The binder covers a surface of helices and an adjoining loop on a LuxR C-terminal-related transcriptional regulator from Gammaproteobacteria, a patch where positively charged, polar and hydrophobic side chains lie close together. Every structure and outcome described here is a model's prediction, and none comes from an experiment.

Target sequence: EHKTLSISWSHYPESALLTHREKEILNKLRIGASNNEIARSLFISENTVKTHLYNLFKKIAVKNRTQAVSWANDNLRR

The starting binder is an antibody Fv: VH: QVQLVQSGAEVKKPGASVKVSCKASGYTLDYLWMQWVRQAPGQGLEWMGEIFPLYGKTEYTENFKDRVTMTRDTSTSTVYMELSSLRSEDTAVYYCARETIIDVDQSRLDVWGQGTLVTVSS VL: DIQMTQSPSSLSASVGDRVTITCGASENIENFLNWYQQKPGKAPKLLIYGADNLKDGVPSRFSGSGSGTDFTLTISSLQPEDFATYYCQNTFNSPYTFGQGTKVEIK

Folding the sequences together gives this model.
């Protein structure tokens, strides 16, 4: 049942701009991971996570992690 | 240096439309939200809505959604706000303001246009 | 919609006074709150972002505090150039509403 937003993909091209790493980070945000938890799980620094989040947020036109999670729930499949 | 320059003052009659331009310089327009805020004489600031210029995504308050249209032309680094069906209550100074994000998710309106006075009178 | 309520609506103060302005949000906005100063005939000017971060170039007599629903702007020693109207703004979610403003006047 993960097809609830399949139509929305054709109407939201910005999701096609996300790199694999950006999608990976976004999915960790969806489950409530902190920046530190993301950094540890991906073996990168917290500052690198912040850079990825900044670029991700610009690509999907959101302004904070709460908005990013809402966007992902509406636009991505699990 | 980052700068927002708005079009000049306008006088309109009730029922008309106005289109205010906001030309950005000193940065790439595409990736930063532009908000529009108005202020009636002697009143406070009223958030109207915003546009993300990269793909023209807009958000409007309920009060304005049926009368406002925000657009952009990234080739000229310009954002537009058009307000239709004007009435005397729409007399105000209209500001564009650039939003930046710092420290990942702390947003702020750090650069404002000079304001455009729109007067609606018979 | 998130509503922002400032208190007081206006106040009179003397140079050197400590001034405190409050801003209440109708729901939890974490620390996503900005403060602006506006003088007559001019665009607003950012003072504080993220509840307590002073913008570069803003005098250190300005400070912000709070989180959740209750926020405070403090001017530790009011100067002549600080007589203005101050606005808070929700930056958590759209609509990014402003408080109604607090006018700080000379006593």
């Amino acid at each position: 049942e993960h097809k609830t937003l399949s139509i929305s993909w054709s109407h939201y091209p910005e999701s096609a701009l996300l790199t694999h790493r950006e999608k990976e980070i976004l999915n960790k945000l969806r489950i409530g991971a902190s920046n530190n938890e993301i950094a540890r799980s991906l073996f990168i620094s917290e500052n690198t996570v912040k850079t990825h989040l900044y670029n991700l947020f610009k690509k999907i036109a959101v302004k904070n992690r709460t908005q990013a999670v809402s966007w992902a729930n509406d636009n991505l499949r699990r | 240096q980052v700068q927002l320059v708005q079009s000049g003052a306008e006088v309109k009659k009730p029922g008309a439309s106005v289109k205010v331009s906001c030309k950005a310089s000193g940065y790439t327009l595409d990736y930063l939200w532009m908000q529009w805020v108005r202020q009636a004489p002697g009143q406070g600031l009223e958030w109207m809505g915003e546009i993300f210029p990269l793909y023209g995504k807009t958000e409007y308050t309920e009060n304005f959604k049926d009368r406002v249209t925000m657009t952009r032309d990234t080739s000229t680094s310009t954002v537009y706000m058009e307000l239709s069906s004007l009435r005397s209550e729409d007399t105000a100074v209209y500001y564009c303001a650039r939003e930046t994000i710092i420290d990942v998710d702390q947003s702020r309106l750090d650069v404002w246009g000079q304001g455009t006075l729109v007067t609606v009178s018979s | 919609d998130i509503q922002m309520t400032q208190s007081p609506s206006s106040l009179s103060a003397s140079v050197g006074d400590r001034v405190t302005i409050t801003c209440g949000a109708s729901e939890n906005i974490e620390n996503f709150l900005n403060w602006y100063q506006q003088k007559p005939g001019k665009a607003p000017k950012l003072l504080i972002y993220g509840a307590d971060n002073l913008k570069d170039g803003v005098p250190s007599r300005f400070s912000g505090s709070g989180s959740g629903t209750d926020f405070t702007l403090t001017i530790s020693s009011l100067q002549p150039e600080d007589f203005a109207t101050y606005y808070c703004q929700n930056t958590f979610n759209s609509p990014y509403t402003f408080g109604q403003g607090t006018k700080v006047e000379i006593k």

Numbering runs sequentially along each chain. Binder residues carry VH or VL, and residues without a chain label belong to the target. At the start, VH Glu50 and VH Glu99 form salt bridges with Lys63, while VH Trp33, VH Ile101 and VL Tyr96 pack around it. VH Val104 rests against Lys50, Leu53 and Phe57, and the VL loops meet Asn64, Thr66 and Gln67. Each round is compared with the parent sequence, the best design so far.

Round 1. Do VH Tyr55Asp and VL Phe32Ser together hurt or help binding?

Prediction: They hurt, greatly. In the parent sequence, VH Tyr55 lies against Glu14 and VL Phe32 against Asn64; the variant cannot be placed reliably. Losing both rings may cost packing, and the aspartate may repel Glu14, but these effects cannot be separated. The parent sequence stays.

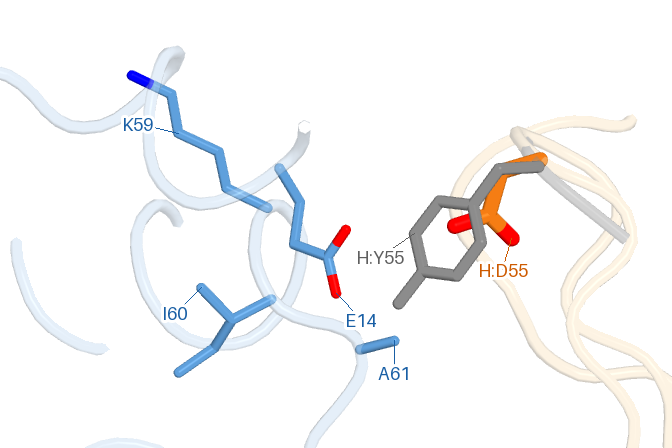
VH Tyr55Asp, overlaid on the parent's pose, with the old side chain gray, the new one orange and target residues Glu14, Lys59, Ile60 and Ala61 blue. Only one of the repeated predictions is pictured each time, with dashes for its possible hydrogen bonds; the text counts only contacts that most of the models share.

Round 2. Would the antibody bind better or worse after VH Tyr31Asp, VH Tyr55Ile, VH Val104Ala and VL Phe32Tyr?

Prediction: Better. VH Asp31 forms a salt bridge with Lys58, where tyrosine only packed. VH Ile55 leaves Glu14 to graze Tyr12 and Ala61, VH Ala104 retains only Leu53, and VL Tyr32 still meets Asn64. As the pose shifts, VH Asp105 gains packing and a hydrogen bond to the Arg65 backbone, and VL Glu30 bonds to Thr66, though VH Phe52 loses Ala61 and VL Asn93 loses Gln67. Charge pairing and a smaller residue against the helix may both contribute. All four replacements are carried forward.

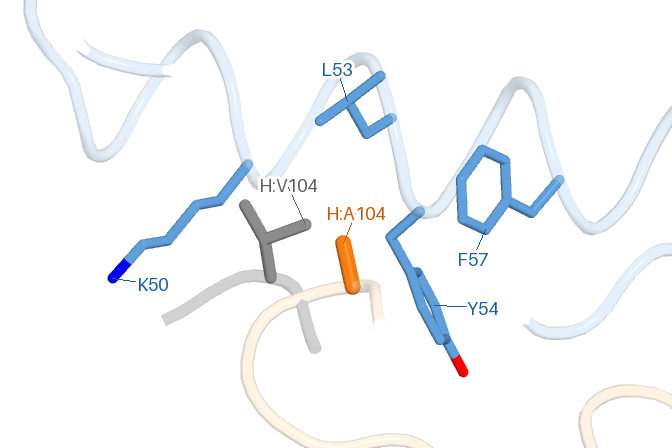
VH Val104Ala beside target residues Lys50, Leu53, Tyr54 and Phe57.

Round 3. Is the variant with VH Gln106Tyr and VL Glu30Asn predicted to be the better binder?

Prediction: Yes, better. Neither residue at VH 106 holds a steady contact, and VL Asn30 merely brushes Thr66, to which glutamate hydrogen-bonded. The benefit seems indirect: in a shifted pose, VH Ala104 reaches Lys50 and VL Asn93 regains its hydrogen bond to Gln67. Both replacements join the parent sequence.

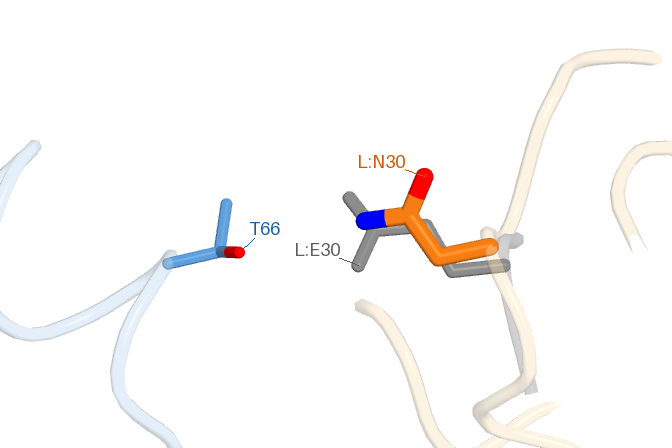
VL Glu30Asn beside target residue Thr66.

Round 4. What is the verdict on VH Lys57Leu, VH Ile101Val, VH Asp105His and VL Tyr96Trp?

Prediction: Strongly detrimental. Each alters a contact residue: VH Lys57 touches Ala61, VH Ile101 touches Tyr54 and Lys63, VH Asp105 bonds to the Arg65 backbone, and VL Tyr96 to Gln67. No dependable pose emerges, but tryptophan lacks tyrosine's hydroxyl, and histidine probably suits an arginine neighbour less well than aspartate does. None is kept.

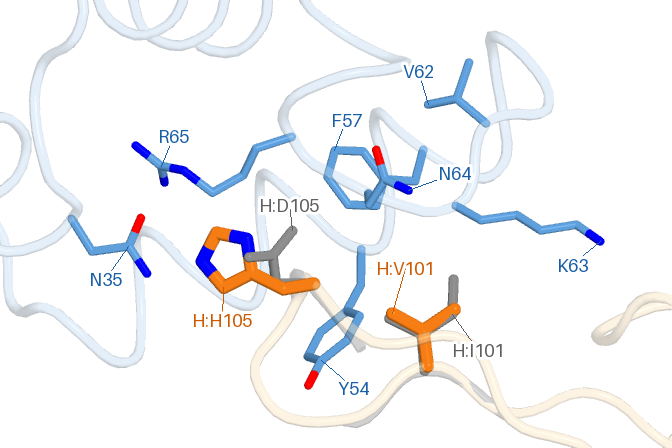
VH Asp105His and VH Ile101Val, overlaid on the parent's pose, near target residues Tyr54, Phe57, Lys63, Asn64 and Arg65.

Round 5. After VH Glu50Ile, VH Ile101Phe, VH Ser107Ala and VL Tyr32Val, how well does the antibody bind?

Prediction: Probably far less well than before. The VH replacements all border Lys63, removing the salt bridge from VH Glu50, enlarging a packing neighbour and deleting a nearby hydroxyl. VL 32 loses the ring that meets Asn64. An enclosed lysine deprived of a countercharge is a plausible cause, although the new pose is too uncertain to show it. The parent sequence stands.

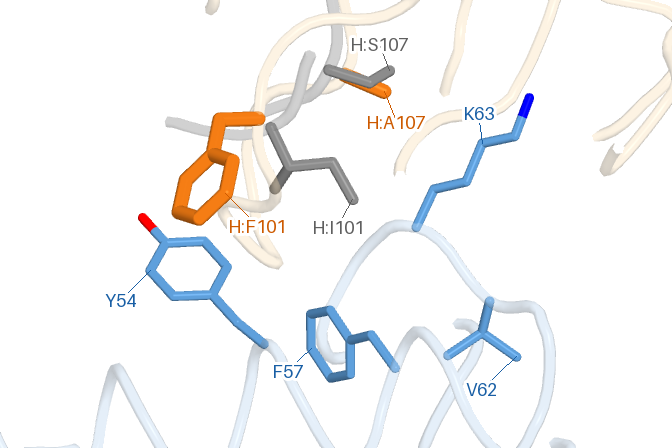
VH Ile101Phe and VH Ser107Ala, overlaid on the parent's pose, near target residues Tyr54, Phe57, Val62 and Lys63.

Round 6. Do VH Ile102Pro and VH Ser107Ala hurt or help binding?

Prediction: They hurt, by a wide margin. VH 102 loses only a faint touch on Tyr54, and VH 107 still grazes Lys63. Their neighbours suffer more: VH Asp103 loses its salt bridge with Lys50, VH Ala104 its packing there, and VH Asp105 its bond to the Arg65 backbone. Proline restricts the backbone and may reshape this loop, CDR-H3, though the missing serine hydroxyl could also matter. Both are dropped.

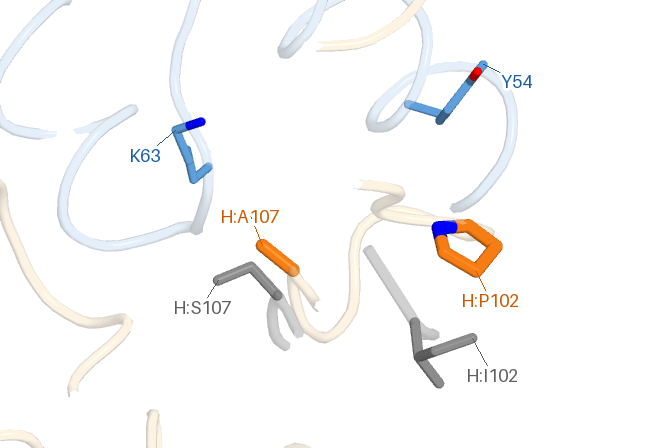
VH Ser107Ala and VH Ile102Pro with target residues Tyr54 and Lys63.

Round 7. Would binding be better or worse after VH Asp31Tyr, VH Trp33Phe, VH Glu99Asp and VH Ala104Leu?

Prediction: Much worse, apparently. VH Tyr31 trades the Lys58 salt bridge for packing, while VH Phe33 and VH Asp99 keep their predecessors' contacts. VH Leu104 reaches Phe57 but loses a backbone hydrogen bond to Tyr54. Despite gains around Ala61 and Lys63, VH Asp103 loses its bridge to Lys50 and VH Ile101 leaves Tyr54. The added contacts seem not to repay the lost polar ones. The parent sequence is unchanged.

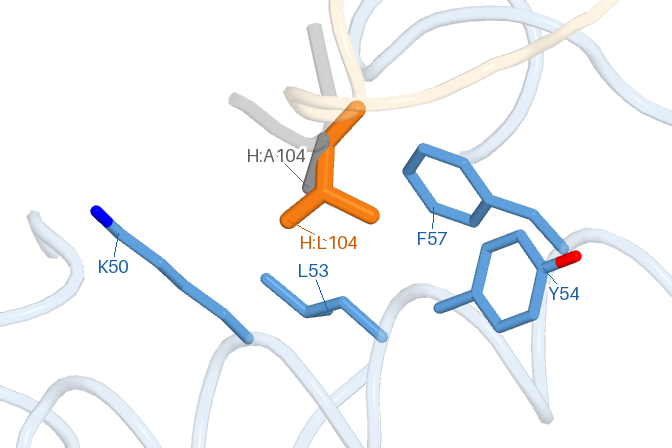
VH Ala104Leu among target residues Lys50, Leu53, Tyr54 and Phe57.

Round 8. Are VH Ile55Ala, VH Asp103Tyr and VL Asn93Leu expected to give a better binder?

Prediction: No, a far worse one. VH 55 has no lasting contact in either form. VH Tyr103 loses both the Lys50 salt bridge and a backbone hydrogen bond to Tyr54, VL Leu93 cannot replace asparagine's bond to Gln67, and VH Ile101 slips off Tyr54. Removing polar partners is the likely cost. Nothing carries forward.

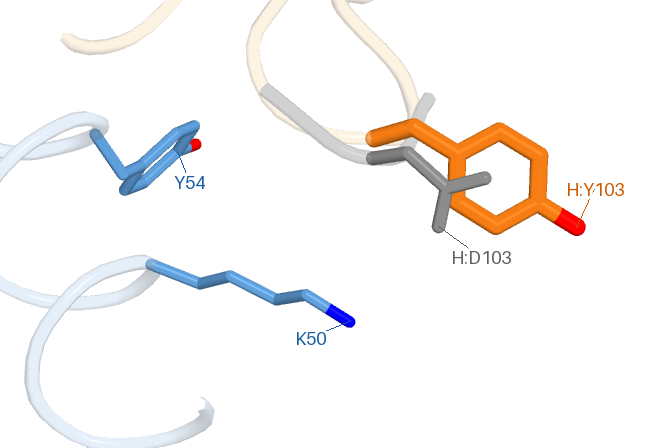
VH Asp103Tyr with target residues Lys50 and Tyr54.

Round 9. What is the verdict on VH Ile55Arg, VH Ala104Val and VL Tyr32Phe?

Prediction: Highly detrimental. The pose moves, and VH Arg55 finds Trp9. VH Val104 gains Phe57 but gives up packing and a backbone hydrogen bond with Tyr54, which VH Ile101 also leaves. VL Phe32 no longer holds Asn64. The branched valine may push the loop away from Tyr54, though any of the replacements could drive the shift. All are discarded.

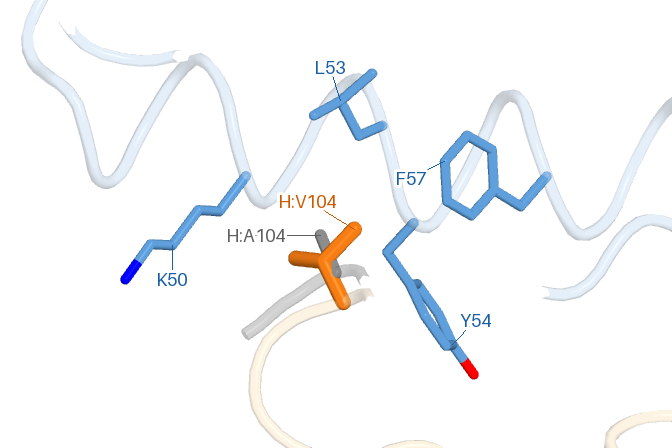
VH Ala104Val beside target residues Lys50, Leu53, Tyr54 and Phe57.

Round 10. After VH Glu99Asp, VH Leu109Tyr and VL Phe92Leu, how well does the antibody bind?

Prediction: Probably better than before. VH Asp99 keeps the Lys63 salt bridge, and VH 109 stays off the target. VL Leu92 still packs against Thr66 and bonds to Asn64 and Gln67 through its backbone, which needs no ring. In the adjusted pose, VH Lys57 bonds to the Ala61 backbone, VH Asp103 packs against Lys50, and VH Ala104 exchanges Lys50 for Phe57; VH Ile101 loses Tyr54 and VL Asn93 loses Gln67. These mixed changes do not clearly explain the gain. All three replacements enter the parent sequence.

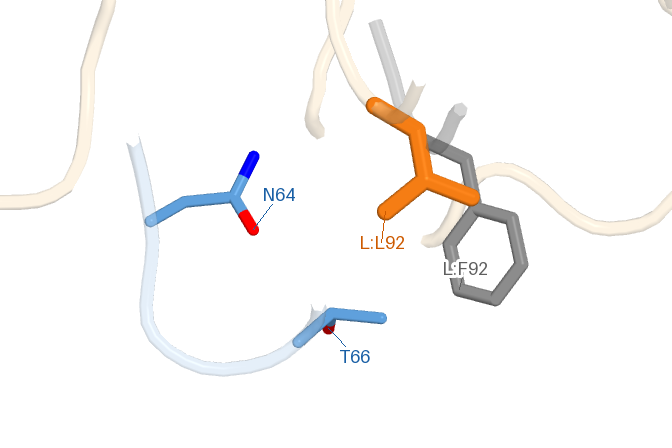
VL Phe92Leu with target residues Asn64 and Thr66.

Round 11. Do VH Trp33Val, VH Ile55Thr, VH Lys57Trp and VH Asp105Glu hurt or help binding?

Prediction: They hurt, severely. In the parent sequence, VH Trp33 covers Ala61 and Lys63, VH Ile55 leans on Tyr12, VH Lys57 bonds to Tyr12 and the Ala61 backbone, and VH Asp105 to the Arg65 backbone. The variant finds no convincing placement. Valine probably covers too little, while the new tryptophan and the longer acid may upset those hydrogen bonds. None is retained.

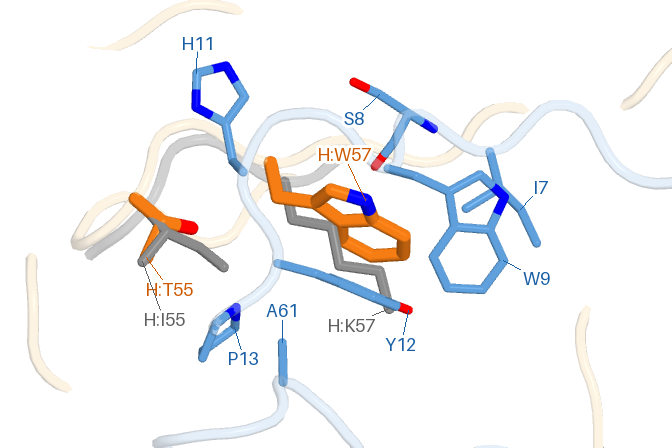
VH Lys57Trp and VH Ile55Thr, overlaid on the parent's pose, near target residues Ile7, Trp9, Tyr12 and Ala61.

Round 12. Would the antibody bind better or worse after VH Ile55Leu, VH Ala104Asp and VL Pro95Asp?

Prediction: Far worse, it appears. The pose shifts, VH Leu55 leaves Tyr12, and VL 95 remains out of contact. VH Asp104 abandons Leu53, Tyr54 and Phe57, and VH Asp103 loses Lys50. A carboxylate is costly to bury against hydrophobic side chains, which may explain the loop's withdrawal. The parent sequence remains.

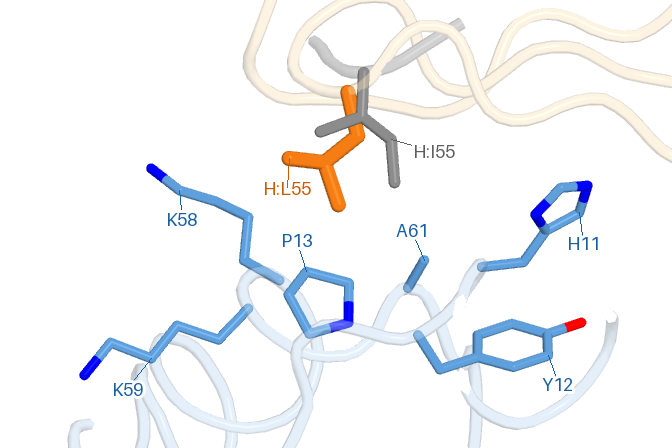
VH Ile55Leu near target residues Tyr12, Lys58, Lys59 and Ala61.

Round 13. Is the variant with VH Glu50Phe, VH Lys57Leu and VH Ala104Gln predicted to be the better binder?

Prediction: No, much worse. Phenylalanine cannot form the salt bridge to Lys63, leucine cannot make lysine's hydrogen bonds to Tyr12 and Ala61, and glutamine brings polar bulk where alanine meets Leu53, Tyr54 and Phe57. Without a trustworthy pose, each is only a possible cause. The variant is set aside.

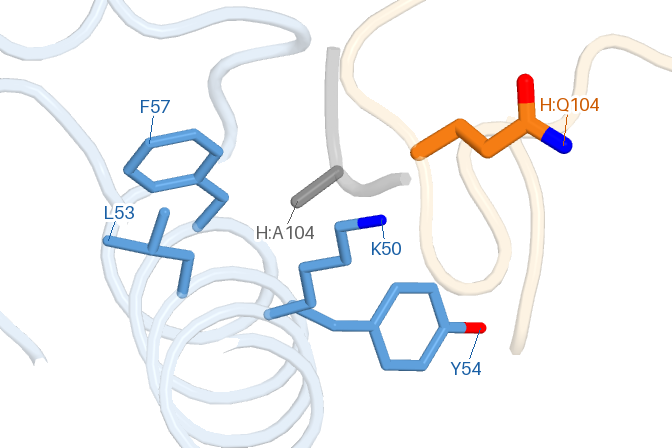
VH Ala104Gln, overlaid on the parent's pose, beside target residues Lys50, Leu53, Tyr54 and Phe57.

Round 14. What is the verdict on VH Ala104Val, VL Asn30Glu, VL Tyr32Phe and VL Ser94Thr?

Prediction: Detrimental. The direct contacts give little warning: VH Val104 adds Lys50, VL Glu30 restores the hydrogen bond to Thr66, VL Phe32 keeps Asn64, and VL 94 stays clear of the target. However, VH Asp103 stops packing against Lys50 and VH Asp105 against Arg65, suggesting that valine fits at its neighbours' expense. The parent sequence holds.

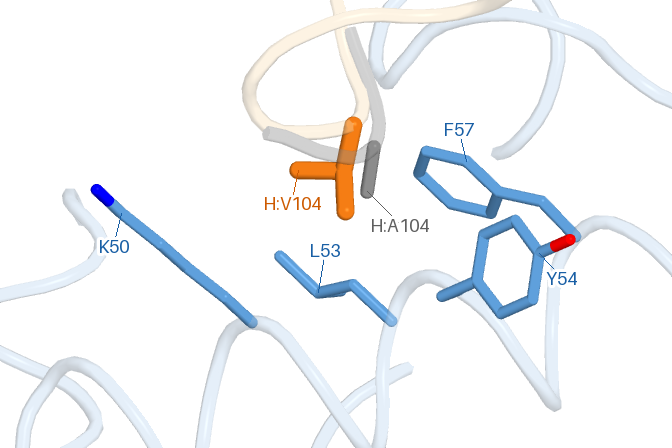
VH Ala104Val among target residues Lys50, Leu53, Tyr54 and Phe57.

Round 15. After VH Leu32Tyr and VH Phe52Ile, how well does the antibody bind?

Prediction: Probably much less well than before. VH Tyr32 packs against Tyr54, which leucine only skimmed, and the VH Asp31 backbone bonds there too. VH Ile52 keeps Ala61 but loses Lys58. Meanwhile VH Trp33 trades Ala61 for Tyr54 and Phe57, VH Lys57 loses its bond to Ala61, and VH Ala104 leaves Tyr54. The new contacts seem to displace more useful ones, and neither replacement is kept.

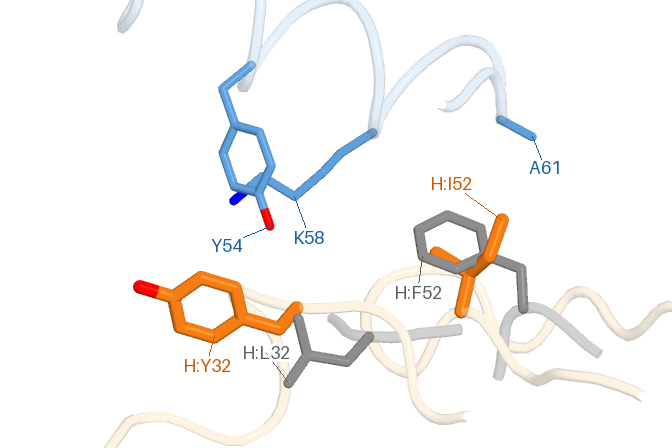
VH Phe52Ile and VH Leu32Tyr with target residues Tyr54, Lys58 and Ala61.

Round 16. Do VH Asp31Glu, VL Leu92Pro and VL Tyr96Arg hurt or help binding?

Prediction: They hurt, heavily. VH Asp31 by now only grazes Tyr54 and Lys58, whereas VL Leu92 bonds to Asn64 and Gln67, and VL Tyr96 engages Lys63 and Gln67. The variant's position is unresolved. Proline may distort the bonding backbone, and arginine would put a positive charge beside Lys63. The parent sequence stays.

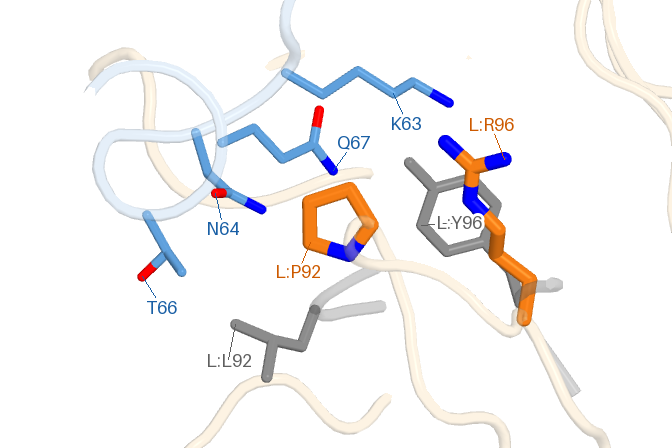
VL Leu92Pro and VL Tyr96Arg, overlaid on the parent's pose, near target residues Lys63, Asn64, Thr66 and Gln67.

The best design overall combines the replacements of rounds 2, 3 and 10. It is predicted to be far better than the start, with moderate confidence in its modelled interface.

Final sequence: VH: QVQLVQSGAEVKKPGASVKVSCKASGYTLDDLWMQWVRQAPGQGLEWMGEIFPLIGKTEYTENFKDRVTMTRDTSTSTVYMELSSLRSEDTAVYYCARDTIIDADYSRYDVWGQGTLVTVSS VL: DIQMTQSPSSLSASVGDRVTITCGASENINNYLNWYQQKPGKAPKLLIYGADNLKDGVPSRFSGSGSGTDFTLTISSLQPEDFATYYCQNTLNSPYTFGQGTKVEIK

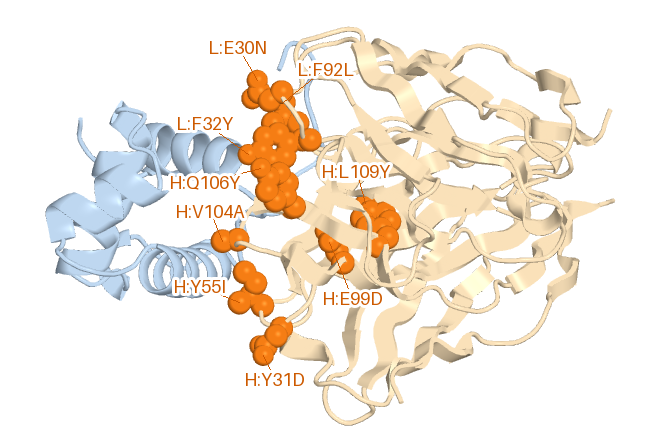
The whole final complex, with the target pale blue, the binder pale orange and side chains that differ from the start as orange spheres.

Because replacements always come in groups here, the preference at any one position is an inference. The predictions favor surrounding Lys63 with acids at VH 50 and VH 99, the latter either glutamate or aspartate, and with packing from VH Trp33, VH Ile101 and VL Tyr96. They favor a small, nonpolar alanine at VH 104 against Leu53, Tyr54 and Phe57, flanked by VH Asp103 for Lys50 and VH Asp105 for Arg65.

Around that centre, the favored design uses aromatic VH Phe52 against Lys58 and Ala61, hydrophobic VH Ile55 against Tyr12, and the hydrogen-bond donor VH Lys57 for Tyr12 and the Ala61 backbone. VL Tyr32 covers Asn64, VL Tyr96 bonds to Gln67, and VL Leu92 offers its backbone to both while resting on Thr66.

The predictions disfavor variants that remove acids or add positive charge near Lys63, put bulk or charge at VH 104, shrink VH Trp33 or VH Phe52, or introduce proline into the contacting loops. They also tend to penalize extra packing that comes at the cost of established salt bridges and hydrogen bonds.